# Editing a nanobody against an antibiotic biosynthesis monooxygenase

The target was an antibiotic biosynthesis monooxygenase from Alphaproteobacteria: MTLKIIVMIETKPGQRAACVEALKRLFDRLSVNPDSLNTKVLLGVDDTGVALVEEWNMTPDAFGRFMANDPAYATFEIEAGAMIAARHVLLSAGEPTWQHQG

The starting nanobody, numbered sequentially along its chain, was: DVQLVESGGGLVQPGGSLRLSCAASGDFFITMAMGWYRQAPGKQRELVATIFGSGATGYADSVKGRFTISRDNAKNTVYLQMNSLRPEDTAVYYCNAFILSPSGRMNDYWGQGTLVTVSS

Computed backbone of the complex, before any changes:
Amino acid sequence: MTLKIIVMIETKPGQRAACVEALKRLFDRLSVNPDSLNTKVLLGVDDTGVALVEEWNMTPDAFGRFMANDPAYATFEIEAGAMIAARHVLLSAGEPTWQHQG
Amino acid sequence: DVQLVESGGGLVQPGGSLRLSCAASGDFFITMAMGWYRQAPGKQRELVATIFGSGATGYADSVKGRFTISRDNAKNTVYLQMNSLRPEDTAVYYCNAFILSPSGRMNDYWGQGTLVTVSS
């Protein structure tokens, strides 16, 4: 089952570039895990927004336990936690309810 | 829903110690991280200490060597041992937890705050 994860990050003013570099380092560390299938880091049209679109070969339960215990996420928080004003994460498990292929 | 209840704040003399505790309760699935932030009058809320399920910790530079965060996973409780307290540590201390809920969302949750006053 492919887990889809949507992350919305609002950085503090002037901190977005550094936060993105920390995110790249995070996903470099995570990419050795074969269950990490796909990650995209997107910039908002504003100056502080960052979005992540991730795909994992895990259940939501397995991902939550992985994230809670893998040191790569703790390293990210130490590097970038002070740069983040707000964050929200949505886990979506299952096939798309609707999809257009153009 | 999730509730965080802090305790342990109070008035202490400079050089003294306090131990804060925060218990998480409610409808949650996995606690990713727990920690403490503080807000002094006229200042922005700042991170003090955080602890992850891995045991990894992070501290603000201003508290390193004086404060220690620890966690009791069985009780979903986090502790902040504050030693060698200074007047500049005076603030409202807020417990924070980053939690995956059964709904498949991860959110930050915040306690109501506990006041720490360091004054002679």

Every structure and outcome here is a model's prediction, and none has been tested in the laboratory.

## Step 1: M32→P

We began in the binder's CDR1 with M32→P, which ranked better than the start. Methionine had rested on the target's G64, M67 and A68. Proline kept the latter two, while the binder's T50 gained contact with the target's E77. A compact, rigid residue may sit more comfortably against this helix. This design became the template, our running best.

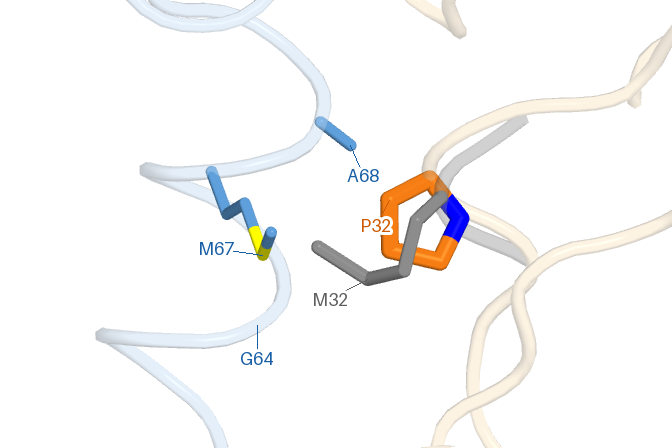
M32→P beside the target's G64, M67 and A68, with the old side chain gray, the new one orange and target residues blue. Only one of the repeated predictions is pictured each time, with dashes for its possible hydrogen bonds; only those that persist from model to model count as bonds in the text.

## Step 2: G58→A

With G58→A, in CDR2, the design ranked worse. Glycine had only grazed the target's I78, and alanine's methyl group packed against it. That looks favorable on paper, so the contacts don't explain the decline. We kept glycine.

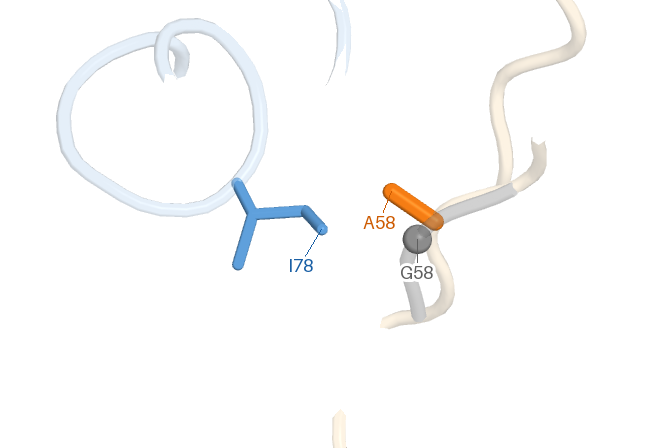
G58→A with the target's I78.

## Step 3: I30→T/F98→K

The pair I30→T/F98→K ranked far worse and was dropped. In CDR1, I30 had lain against the target's G64 and R65, and in CDR3, F98 had touched its M67 and R87. Afterward, the binder could not be placed reliably. Both edits traded hydrophobic side chains for polar ones, and lysine might be repelled by R87, but we cannot say which edit was responsible.

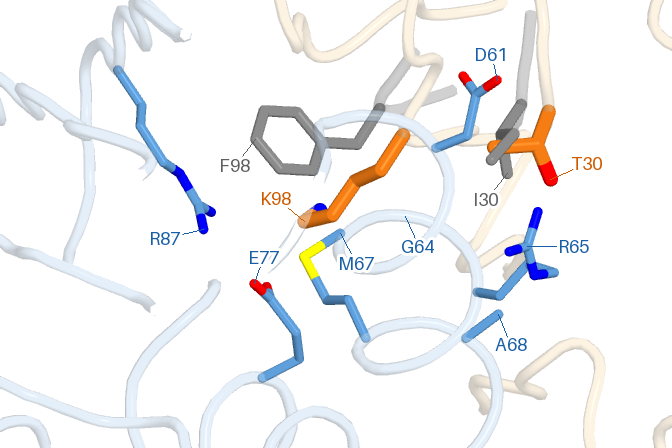
I30→T/F98→K with the target's D61, G64, R65, M67, A68, E77 and R87.

## Step 4: G53→R

G53→R, in CDR2, was predicted to bind more weakly. Glycine had made a backbone-to-backbone hydrogen bond with the target's A68. Arginine packed against A68 but lost that bond, which may have been a poor trade in this setting. The template stood.

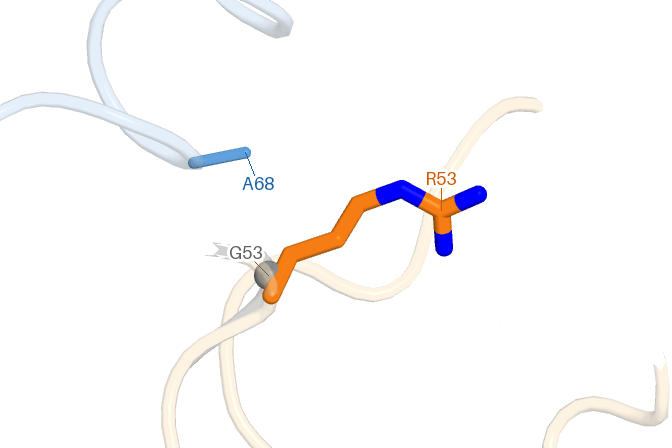
G53→R next to the target's A68.

## Step 5: F29→R/A33→R

The modelled interface improved with F29→R/A33→R, both in CDR1. F29 had merely brushed the target's D61, and A33 had lacked a steady partner. Now R29 formed a salt bridge with D61, and R33 formed one with the target's E77.

Pairing these opposite charges plausibly outweighed the costs: R33 lay near the target's positive R87, and CDR3 lost contacts with the target's R87, L90 and L91. Neither arginine was tried alone, so the credit belongs to the pair. Both entered the template.

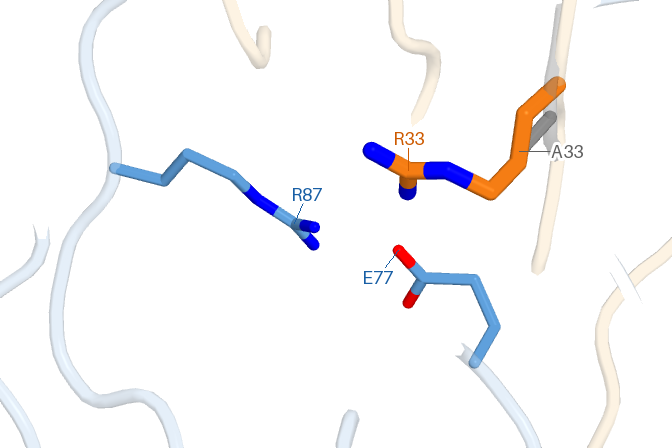
A33→R with the target's E77 and R87.

## Step 6: S54→R

An arginine in CDR2, S54→R, was expected to reduce affinity. Serine had touched the target's N69 and hydrogen-bonded to the backbone of A68 through both its own backbone and its hydroxyl. Arginine made a hydrogen bond to N69 but gave up those to A68. The short hydroxyl seemed better suited to this close approach, and serine stayed.

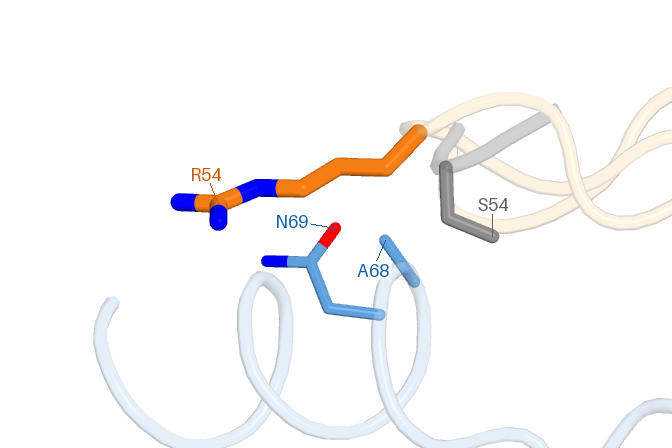
S54→R alongside the target's A68 and N69.

## Step 7: T50→Y

T50→Y, also in CDR2, ranked worse. Threonine had packed against the target's E77. Tyrosine retained that contact, reached I78 and hydrogen-bonded to the backbone of A74 and I78. Elsewhere, CDR3 regained its target contacts at R87, L90 and L91, while others at K12, G64 and V89 disappeared. The larger ring may have shifted the binder, though these mixed changes give no clear explanation. We left the template alone.

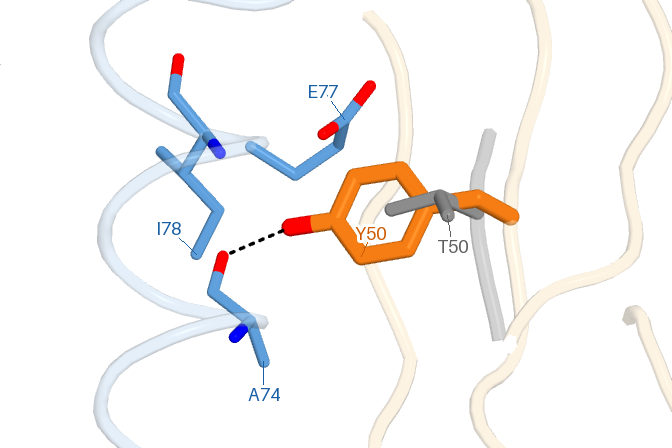
T50→Y with the target's A74, E77 and I78.

## Step 8: F52→L

After F52→L in CDR2, the binder was predicted to bind more tightly. Phenylalanine had spanned the target's A68, Y73, A74 and E77, whereas leucine touched only the alanines. Meanwhile the binder's framework joined in, with Y37 meeting the target's G81 and A82, and L47 meeting E77, although contacts with K12, D61 and G64 were lost elsewhere. A somewhat smaller hydrophobic residue perhaps let the framework settle against the helix while still covering the alanines. Leucine was carried forward.

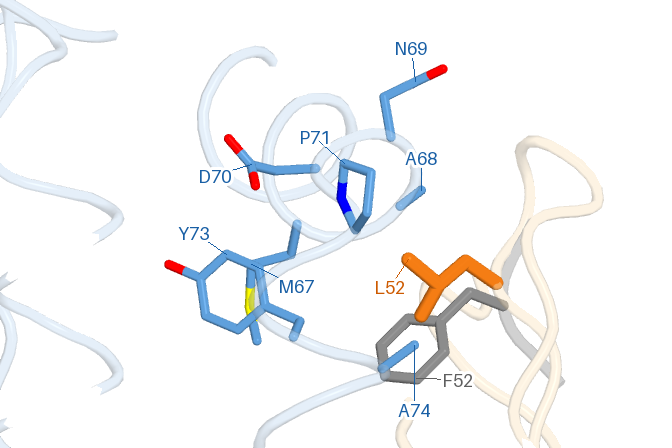
F52→L with the target's M67, A68, N69, D70, P71, Y73 and A74.

## Step 9: P32→F

Back in CDR1, P32→F made the modelled interface deteriorate sharply. Proline had rested on the target's M67 and A68, but phenylalanine touched only G64. The binder's T50 also moved from the target's E77 to I78, and its I30 and F98 lost contacts. The aromatic ring was probably too bulky to preserve the fit, and proline remained.

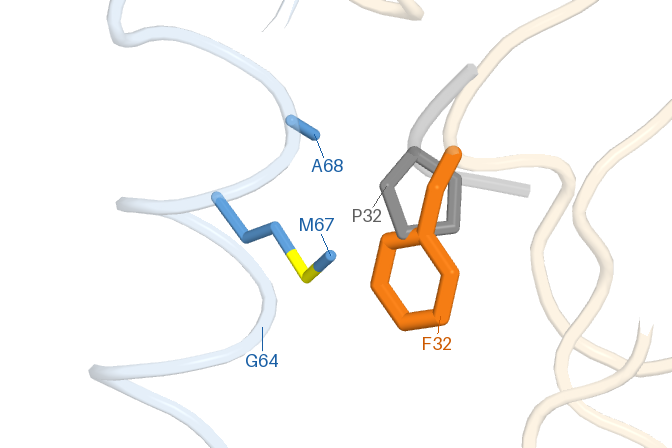
P32→F near the target's G64, M67 and A68.

## Step 10: G104→Y

In CDR3, G104→Y ranked far worse. Glycine had been hydrogen-bonded, backbone to backbone, with L91 on a target strand. Tyrosine packed on the target's P60 and D61 instead, and the binder's P32 came away from M67 and A68. Since that hydrogen bond had also vanished in step 5 without an overall decline, the wider rearrangement around a bulky ring may have mattered more. The edit was discarded.

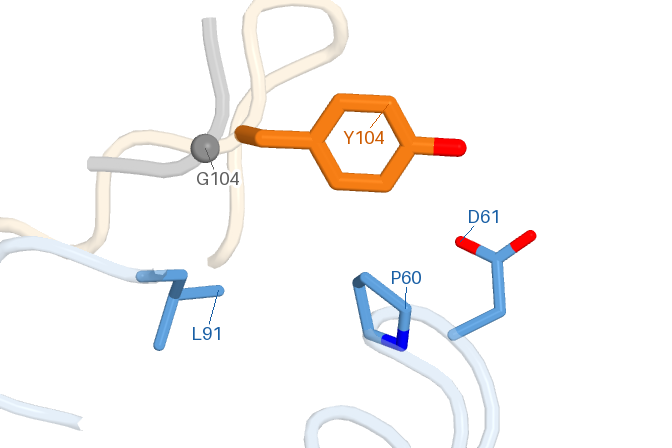
G104→Y with the target's P60, D61 and L91.

## Step 11: P32→W

P32→W, in CDR1, was expected to reduce affinity greatly. Tryptophan kept proline's contacts with the target's M67 and A68, added Y73 and E77, and hydrogen-bonded to the backbone of M67. But look at the rest of the binder: Y37 left the target's A82, T50 left E77, and S54 lost a hydrogen bond to A68. The large ring apparently made its contacts at its neighbors' expense. We retained proline.

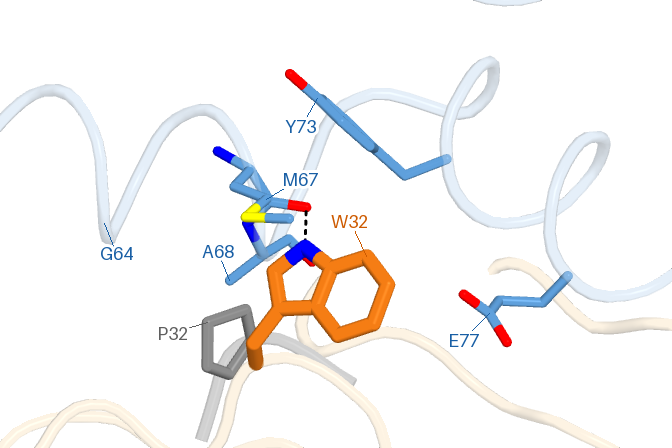
P32→W with the target's G64, M67, A68, Y73 and E77.

## Step 12: A56→T

A56→T, in CDR2, was expected to enhance affinity. Alanine had made no lasting contact, while threonine reached the target's P71, with no contacts lost elsewhere. Its branched side chain probably supplied just enough extra surface to meet the proline ring. This became the new template.

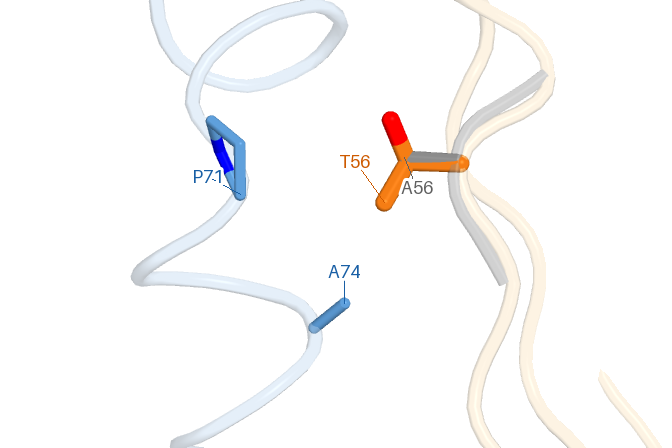
A56→T beside the target's P71 and A74.

## Step 13: R105→S

With R105→S in CDR3, the binder was predicted to bind much more weakly. Arginine had packed against the target's L90, and serine only skimmed H88 and V89. Arginine's long hydrocarbon stem can cover a leucine, so the loss may have concerned reach more than charge. R105 stayed in place.

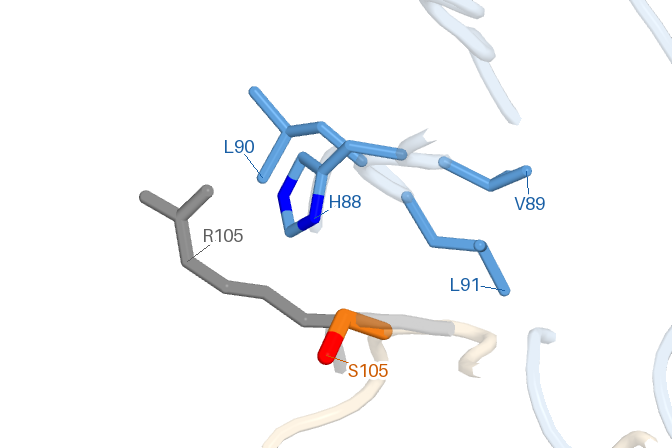
R105→S with the target's H88, V89, L90 and L91.

## Step 14: M106→A

Next door in CDR3, M106→A ranked far worse. Methionine had packed among the target's M67, V89 and L91, with a backbone hydrogen bond to V89. Alanine kept the bond and the packing at V89 alone. The binder also shifted, with P32 leaving the target's M67 and A68, and L47 leaving E77. In this background, the lost hydrophobic packing may have let the wider interface slip. The template was unchanged.

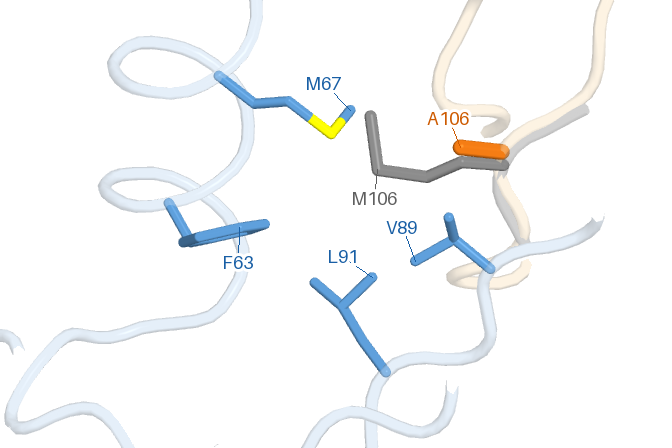
M106→A with the target's F63, M67, V89 and L91.

## Step 15: L52→A

The modelled interface deteriorated markedly with L52→A in CDR2. Leucine had covered the target's A68 and A74, while alanine scarcely reached A68 and N69. The binder's R33 lost its packing on the target's E77 and bonded to the backbone of M67 and A68, which P32 no longer touched. Together with step 8, this suggested a preferred size, with phenylalanine too large and alanine too small. We kept leucine.

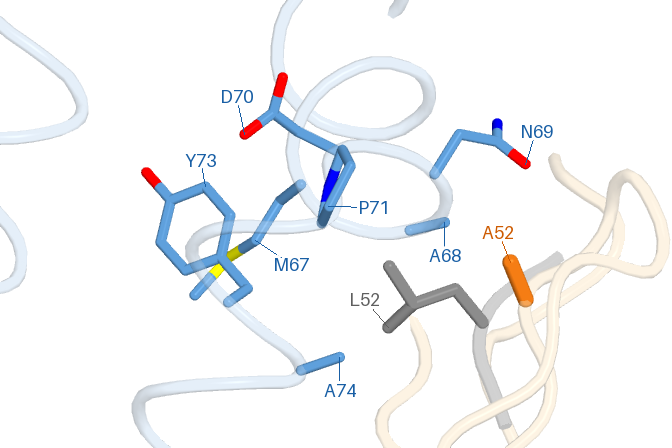
L52→A with the target's M67, A68, N69, D70, P71, Y73 and A74.

## Step 16: P32→F

The CDR1 edit P32→F, now on the template carrying T56, again ranked far worse. This time phenylalanine held proline's contacts with the target's M67 and A68 and added G64. However, the binder's T50 lost the target's E77, F98 lost R87, and G104 lost its hydrogen bond to L91. Bulk here once more seemed to disturb distant contacts, and the edit was set aside.

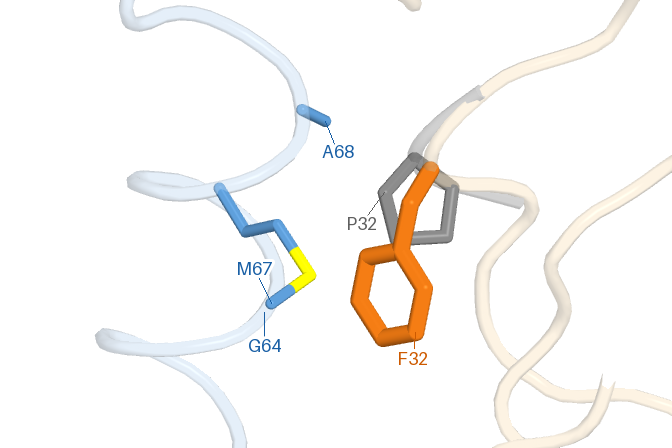
P32→F with the target's G64, M67 and A68.

## Step 17: G53→R/M106→A

Combining G53→R/M106→A, in CDR2 and CDR3, gave a design that ranked about the same as the template. As before, R53 exchanged the backbone hydrogen bond to the target's A68 for packing, and A106 held V89 but lost M67 and L91. Elsewhere, only the binder's I30 lost a contact, with the target's G64.

Each edit had ranked worse alone, and the contacts don't explain why the pair was tolerated. P32 did stay in place this time, unlike in step 14, so the cost of these edits may depend on their surroundings. The template was retained.

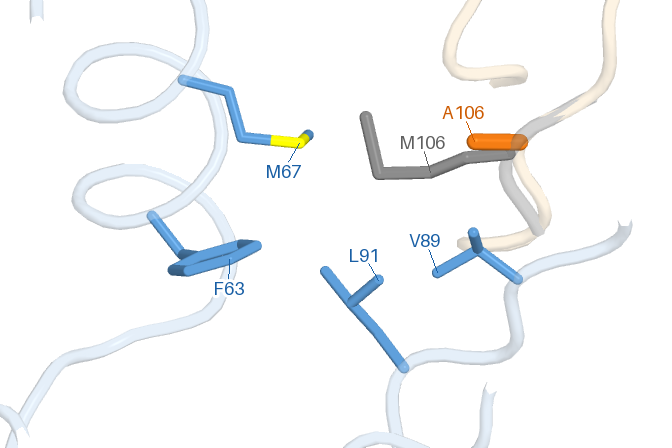
M106→A, one edit of the pair, with the target's F63, M67, V89 and L91.

## The resulting design

The best design overall came from step 12 and carried F29→R/M32→P/A33→R/F52→L/A56→T. It ranked far better than the start, and its interface was predicted with confidence.

Its sequence was: DVQLVESGGGLVQPGGSLRLSCAASGDFRITPRMGWYRQAPGKQRELVATILGSGTTGYADSVKGRFTISRDNAKNTVYLQMNSLRPEDTAVYYCNAFILSPSGRMNDYWGQGTLVTVSS

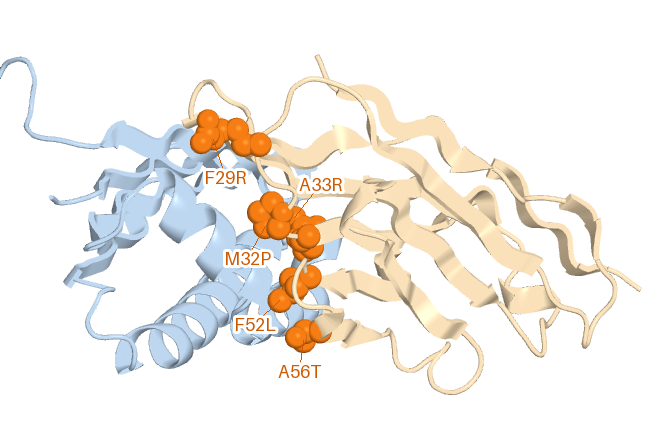
The whole final complex, with the target pale blue, the binder pale orange and side chains that differ from the start as orange spheres.

## What this target wants from a binder

The predictions favored a close fit against the target's helical surface around M67, A68 and A74. On the binder, that meant a compact proline at 32, a medium-sized hydrophobic leucine at 52, and a threonine at 56 to reach the target's P71. Small residues at 53 and 54 hydrogen-bonded to the backbone of A68, while framework Y37 and L47 extended the contact from E77 to A82.

Positive charge was favored opposite the target's acidic D61 and E77, supplied by the binder's R29 and R33 as a pair. Along the target's strand from R87 to L91, the models favored glycine at binder position 104 and a long side chain at 105, with D108 pairing with R87. Methionine at 106 and glycine at 53 were the safer choices, although replacing both together was tolerated.

The predictions argued against aromatic bulk at binder positions 32, 50 and 104, alanine at 52 or 58, arginine at 54, and making 30 and 98 polar together. Added contacts alone were a poor guide: the models tended to favor side chains that fitted their own site while letting the rest of the binder stay seated.